Interviewer: A leucine sits exposed on a helix of bacterial acyl carrier protein, with acidic side chains nearby. That patch is the site for a 90-residue minibinder.

The target is: MTQSISSHLNSVLVEIAAKHSFRLPQEGVKHLLKRDRELLIDVLLQEFSQTGLASDDEPNQRGVEIEQIIDFVGSIADQADSSGD

The starting binder is: HSNKNYTFRLLSKDGKYLFELRYDGKSGLFIVSEIDRKTGETVLELIFQSANKIEAFAKWTKRRGLLSDDFVDFLKIAAEMAKIIEELLQ

Predicted starting complex, target first:
């Protein structure tokens, strides 16, 4: 089951991808190969480590947004990998 | 007080990856890396402001199941090494 994300979360994803020089397809992440989805998850983890934790070491608002984006990208990978493998 | 650098490395259990903690004295940042031993390619690079952030990240990613248990175990070790580094810098 593929989840969707809000336009806000999509804009956050685009911002993070651009910051890390990750090229997103115009049609969105559903057209990424498995390898590229894994690379995108790594990019999201890199960003989380840099900006996603508050001073109390819990996820801040950006961290929660990144978590939601990771969940979205992961849901695509689960659907694709389960079907094809 | 100087801009000292620290590096700590561990081999993954299967021997395929080199895990690295690096403290960059100029930036004051910790860099944790997973490096493919065969190619020398950095597979994942995580940047942290403090040892507590490494520990928090390790707990979070373990809950999420996003990284291998072996790398998560290294993150826990890296957090402890980073705490030692922070004490040395005081």
């Amino acid at each position: 089951m593929t989840q969707s994300i809000s336009s806000h979360l999509n804009s956050v994803l685009v911002e993070i991808a651009a910051k890390h020089s990750f090229r997103l397809p115009q049609e969105g992440v559903k057209h990424l190969l498995k390898r590229d989805r894994e690379l995108l998850i790594d990019v999201l983890l890199q960003e989380f480590s840099q900006t996603g934790l508050a001073s109390d070491d819990e996820p801040n608002q950006r961290g929660v947004e990144i978590e939601q984006i990771i969940d979205f990208v992961g849901s695509i990978a689960d659907q694709a990998d389960s079907s094809g493998d | 007080h100087s801009n000292k650098n620290y590096t700590f490395r561990l081999l993954s259990k299967d021997g395929k990856y080199l895990f690295e903690l690096r403290y960059d004295g100029k930036s004051g940042l910790f860099i944790v890396s997973e490096i493919d031993r065969k190619t020398g390619e950095t597979v994942l690079e995580l940047i942290f402001q403090s040892a507590n952030k490494i520990e928090a990240f390790a707990k979070w990613t373990k809950r999420r199941g996003l990284l291998s248990d072996d790398f998560v175990d290294f993150l826990k070790i890296a957090a402890e090494m980073a705490k030692i580094i922070e004490e040395l810098l005081q």

Designer: That leucine is the target's Leu45. All structures and outcomes here are computed predictions, untested by experiment.

Interviewer: What does L46Y do on the binder's fourth strand?

Designer: Predicted binding is reduced. The binder's Leu46 rests against the target's Leu45, Gln46 and Ser49. Tyrosine loses Ser49, suggesting that the ring fits less well, although the binder's Leu66 gains contact with Leu45.

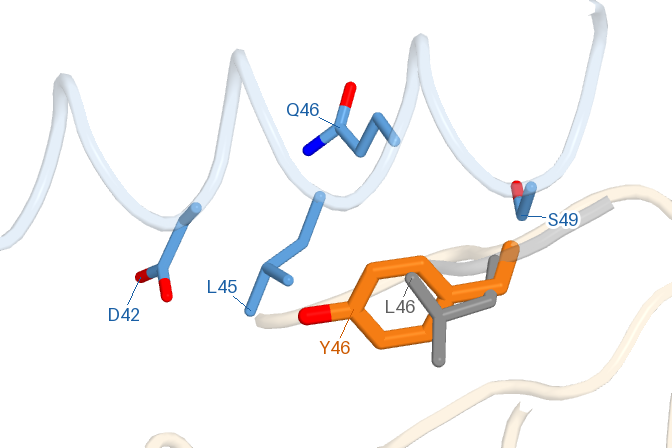
L46Y, with the old side chain gray, the new one orange, and target Asp42, Leu45, Gln46 and Ser49 blue. Here and below, any dashes link polar atoms that lie close in one sampled model; a bond that most other predictions lack is treated as absent in the text.

Interviewer: And K53L, in the first helix?

Designer: The modelled interaction gets much weaker. The binder's Lys53 touches the target's Leu53, hydrogen-bonds to the Ala54 backbone and forms a salt bridge with Asp57. Leucine can make neither polar link, which may be why this candidate has no reliable placement.

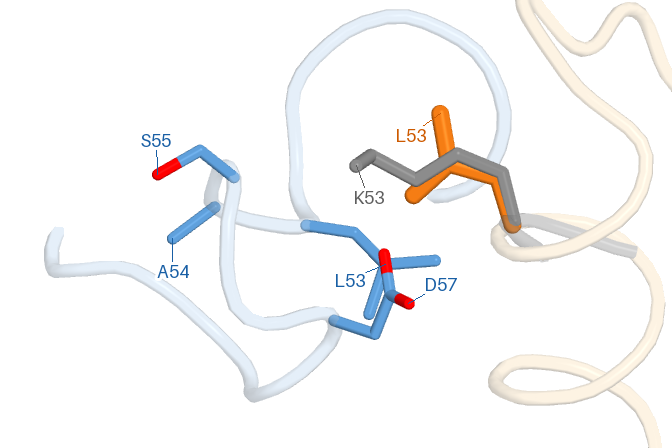
K53L beside target Leu53, Ala54, Ser55 and Asp57.

Interviewer: How about L46V?

Designer: The predicted effect is negative. Valine is shorter than leucine and only grazes the target's Leu45, Gln46 and Ser49, so reach seems to matter.

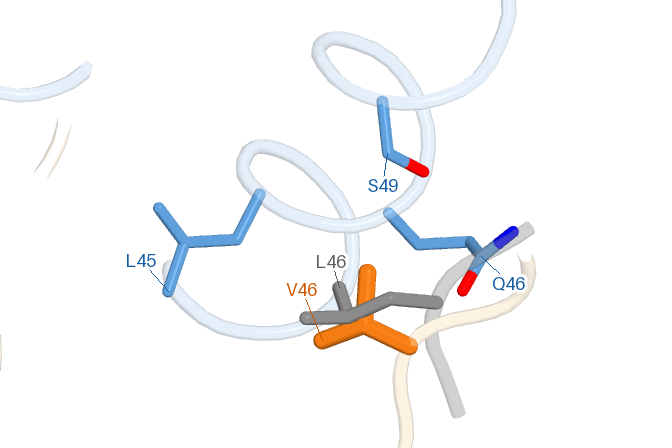
L46V with target Leu45, Gln46 and Ser49.

Interviewer: What if K53E comes with W60K?

Designer: Predicted binding falls sharply, and no dependable docked arrangement emerges. Glutamate may repel the target's Asp57. Lysine removes the binder's Trp60 ring, which covers the target's Leu45, Phe48, Glu67 and Ile70 and hydrogen-bonds to Glu67. Either swap could be responsible.

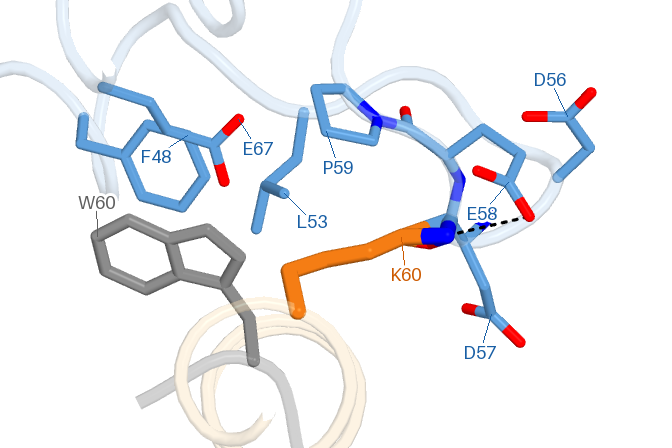
W60K with target residues including Phe48, Asp57 and Glu67.

Interviewer: What happens with R64K, also in the first helix?

Designer: The modelled interaction gets stronger, making this the running best. Arginine pairs with the target's Asp71, whereas lysine lies against Glu67 and forms salt bridges with both. Sharing its charge between these acids plausibly outweighs the binder's Lys53 losing its backbone hydrogen bond.

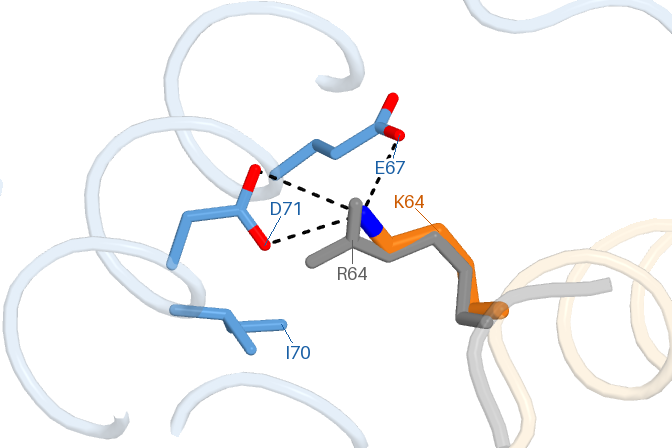
R64K with target Glu67, Ile70 and Asp71.

Interviewer: From there, what about L46H with K64R?

Designer: The predicted effect is strongly negative, leaving the binder's position uncertain. Histidine puts a polar ring where leucine meets the target's Leu45 and Gln46, and arginine undoes the previous gain. Their shares of the loss cannot be separated.

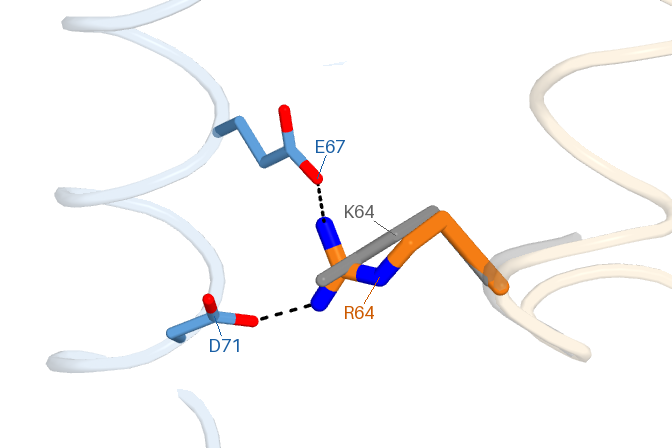
K64R with target Glu67 and Asp71.

Interviewer: How does K53Y fare?

Designer: Predicted binding is greatly reduced. In the running best, this lysine touches only the target's Leu53, while tyrosine also reaches Ala54 and Ser55. Those contacts don't explain the drop, but losing a positive charge near an acidic surface might.

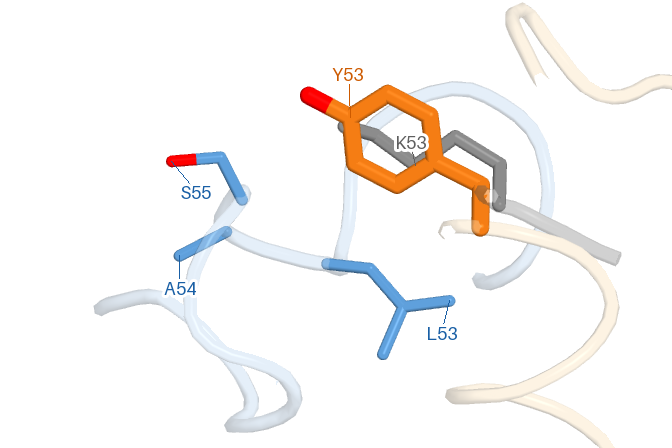
K53Y with target Leu53, Ala54 and Ser55.

Interviewer: And S2N together with D69E?

Designer: Predicted binding is essentially unchanged, so neither is kept. These positions, in a binder loop and its second helix, make no lasting target contact before or after. The binder's Lys53 regains its links to the target's Ala54 and Asp57, without evident benefit.

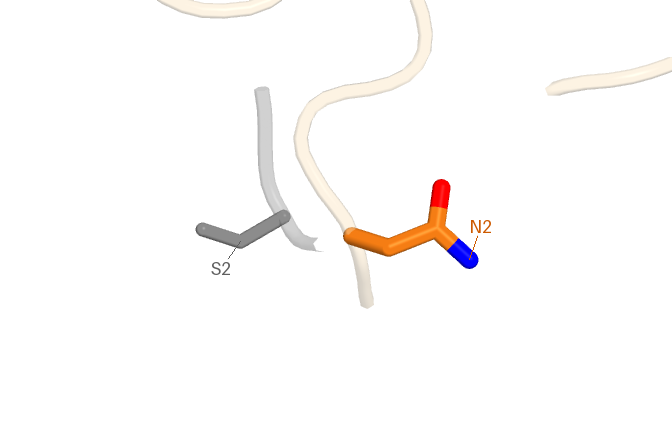
S2N, with no target residue close enough to draw.

Interviewer: What does F57V do in the first helix?

Designer: It makes the modelled interaction far weaker. The binder's Phe57 spans the target's Leu45, Phe48 and Ser49. Valine misses Leu45, probably leaving a gap in the hydrophobic packing, even though the binder's Lys53 recovers its salt bridge.

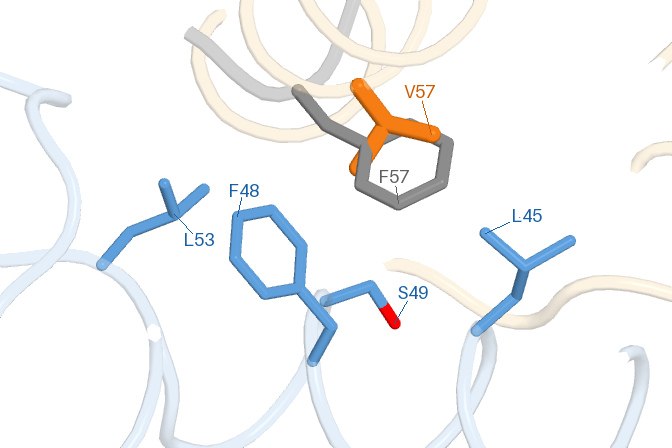
F57V with target Leu45, Phe48, Ser49 and Leu53.

Interviewer: Suppose the candidate carries E41Q and L46I?

Designer: Predicted binding drops steeply. The binder's loop position 41 has no stable target contact either way. Isoleucine at 46 loses the target's Leu45 and Gln46 and merely brushes Ser49. As with valine, branching near the backbone may fit poorly, though this swap isn't isolated.

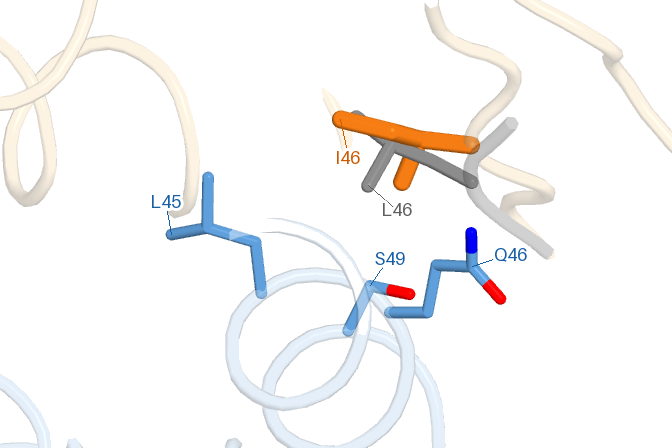
L46I with target Leu45, Gln46 and Ser49.

Interviewer: What about A56N with W60L?

Designer: The pair has a large negative predicted effect, with no trustworthy binding geometry. The binder's Ala56 sits against the target's Leu53 and Asp57, where asparagine may be crowded. Leucine probably cannot match tryptophan's coverage of the target's Leu45, Phe48 and Glu67. Both could contribute.

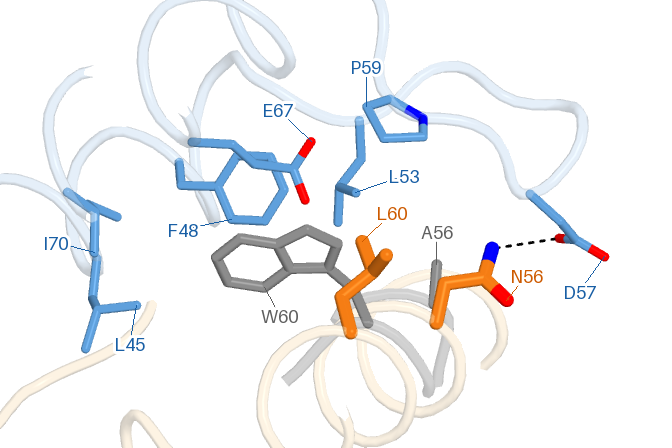
W60L and A56N with target residues including Leu45, Phe48, Leu53, Asp57 and Glu67.

Interviewer: And Y23R with N52S?

Designer: Predicted binding is improved, and both join the running best. In the binder's first helix, Asn52 hardly reaches the target's Asp57, while serine hydrogen-bonds to it. A hydroxyl suits a carboxylate, but a contribution from position 23 on the binder's second strand remains possible, despite no persistent target contact before or after.

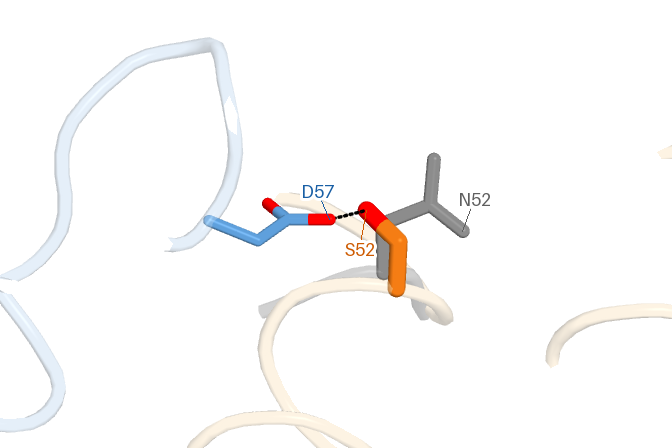
N52S with target Asp57.

Interviewer: What comes of I47N and F48Q on the fourth strand?

Designer: The modelled interaction weakens greatly. The binder's Ile47 makes a backbone hydrogen bond to the target's Ser49 and leans on Gln50, while the binder's Phe48 rests on Ser49. The polar replacements keep only glancing contacts, and the binder's Leu46 loses the target's Leu45, suggesting that the strand shifts.

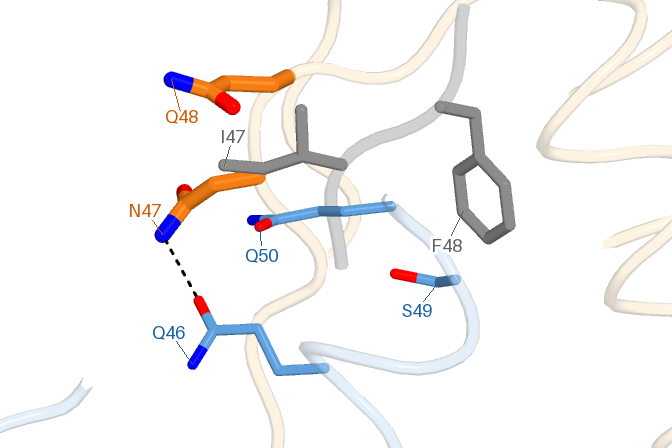
I47N and F48Q with target Gln46, Ser49 and Gln50.

Interviewer: How about E41K with T61V?

Designer: The predicted effect is positive, and both are carried forward. In the binder's first helix, Thr61 has no stable target contact, whereas valine lightly touches the target's Leu45. Position 41 still makes no lasting contact, but its charge reversal may suit an acidic target. Added hydrophobicity, charge or both could explain the gain.

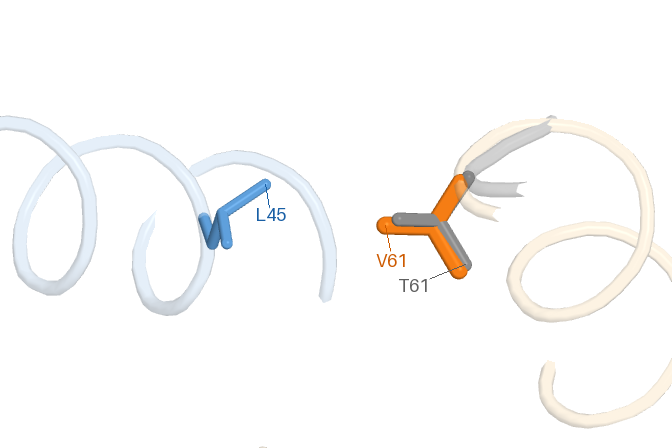
T61V with target Leu45.

Interviewer: What does S52R do?

Designer: The modelled interaction gets weaker, so serine stays. Arginine replaces the hydrogen bond to the target's Asp57 with packing and a salt bridge. The contacts alone don't explain the loss; perhaps holding a long, flexible side chain in place costs too much.

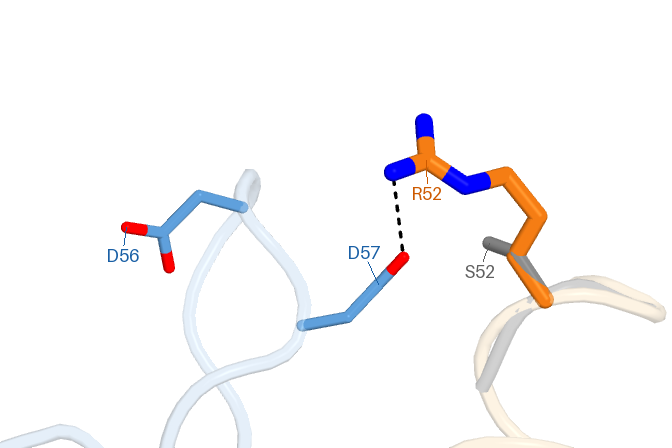
S52R with target Asp56 and Asp57.

Interviewer: And L10Q, on the first strand?

Designer: The predicted effect is about neutral, and the swap is not kept. Neither side chain steadily engages the target.

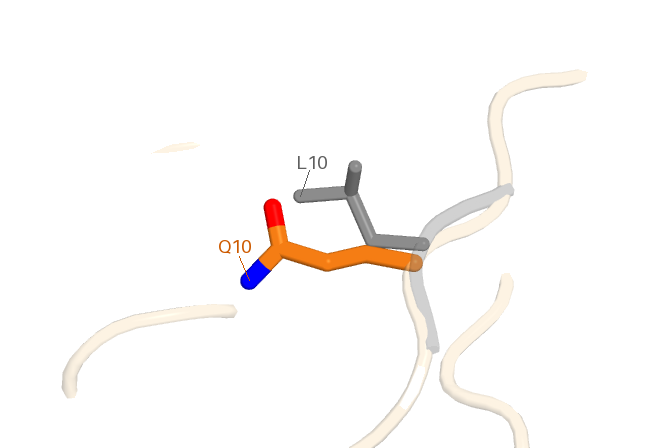
L10Q, with no target residue near enough to show.

Interviewer: Which candidate is best overall?

Designer: The one carrying Y23R, E41K, N52S, T61V and R64K. Its predicted binding is much improved over the start, and its interface is modelled with confidence.

Its sequence is: HSNKNYTFRLLSKDGKYLFELRRDGKSGLFIVSEIDRKTGKTVLELIFQSASKIEAFAKWVKRKGLLSDDFVDFLKIAAEMAKIIEELLQ

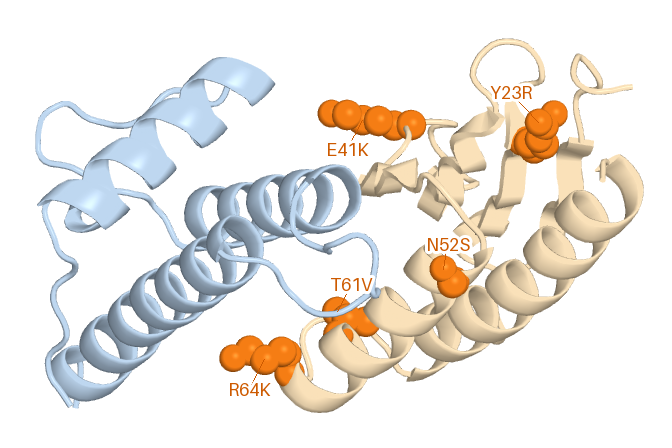
The whole final complex, with the target pale blue, the binder pale orange and side chains that differ from the start as orange spheres.

Interviewer: So what does this target want from a binder?

Designer: The predictions favor hydrophobic cover over the target's Leu45, supplied by the binder's Leu46, the large rings of Phe57 and Trp60, and loop residues Leu66 and Leu67. Alongside, the binder's Ile47 backbone and Phe48 hold the fourth strand against the target's Ser49.

Around that core, they favor polar partners for the target's acids: the binder's Ser52 and Lys53 for Asp57, with small Ala56 nearby, and Lys64 for Glu67 and Asp71.

They disfavor tyrosine or valine at binder position 46, a small side chain at 57, losing lysine at 53, and arginine at 52 or 64. Replacing Trp60 or making binder positions 47 and 48 polar also looks unfavorable, though that evidence comes only from paired swaps.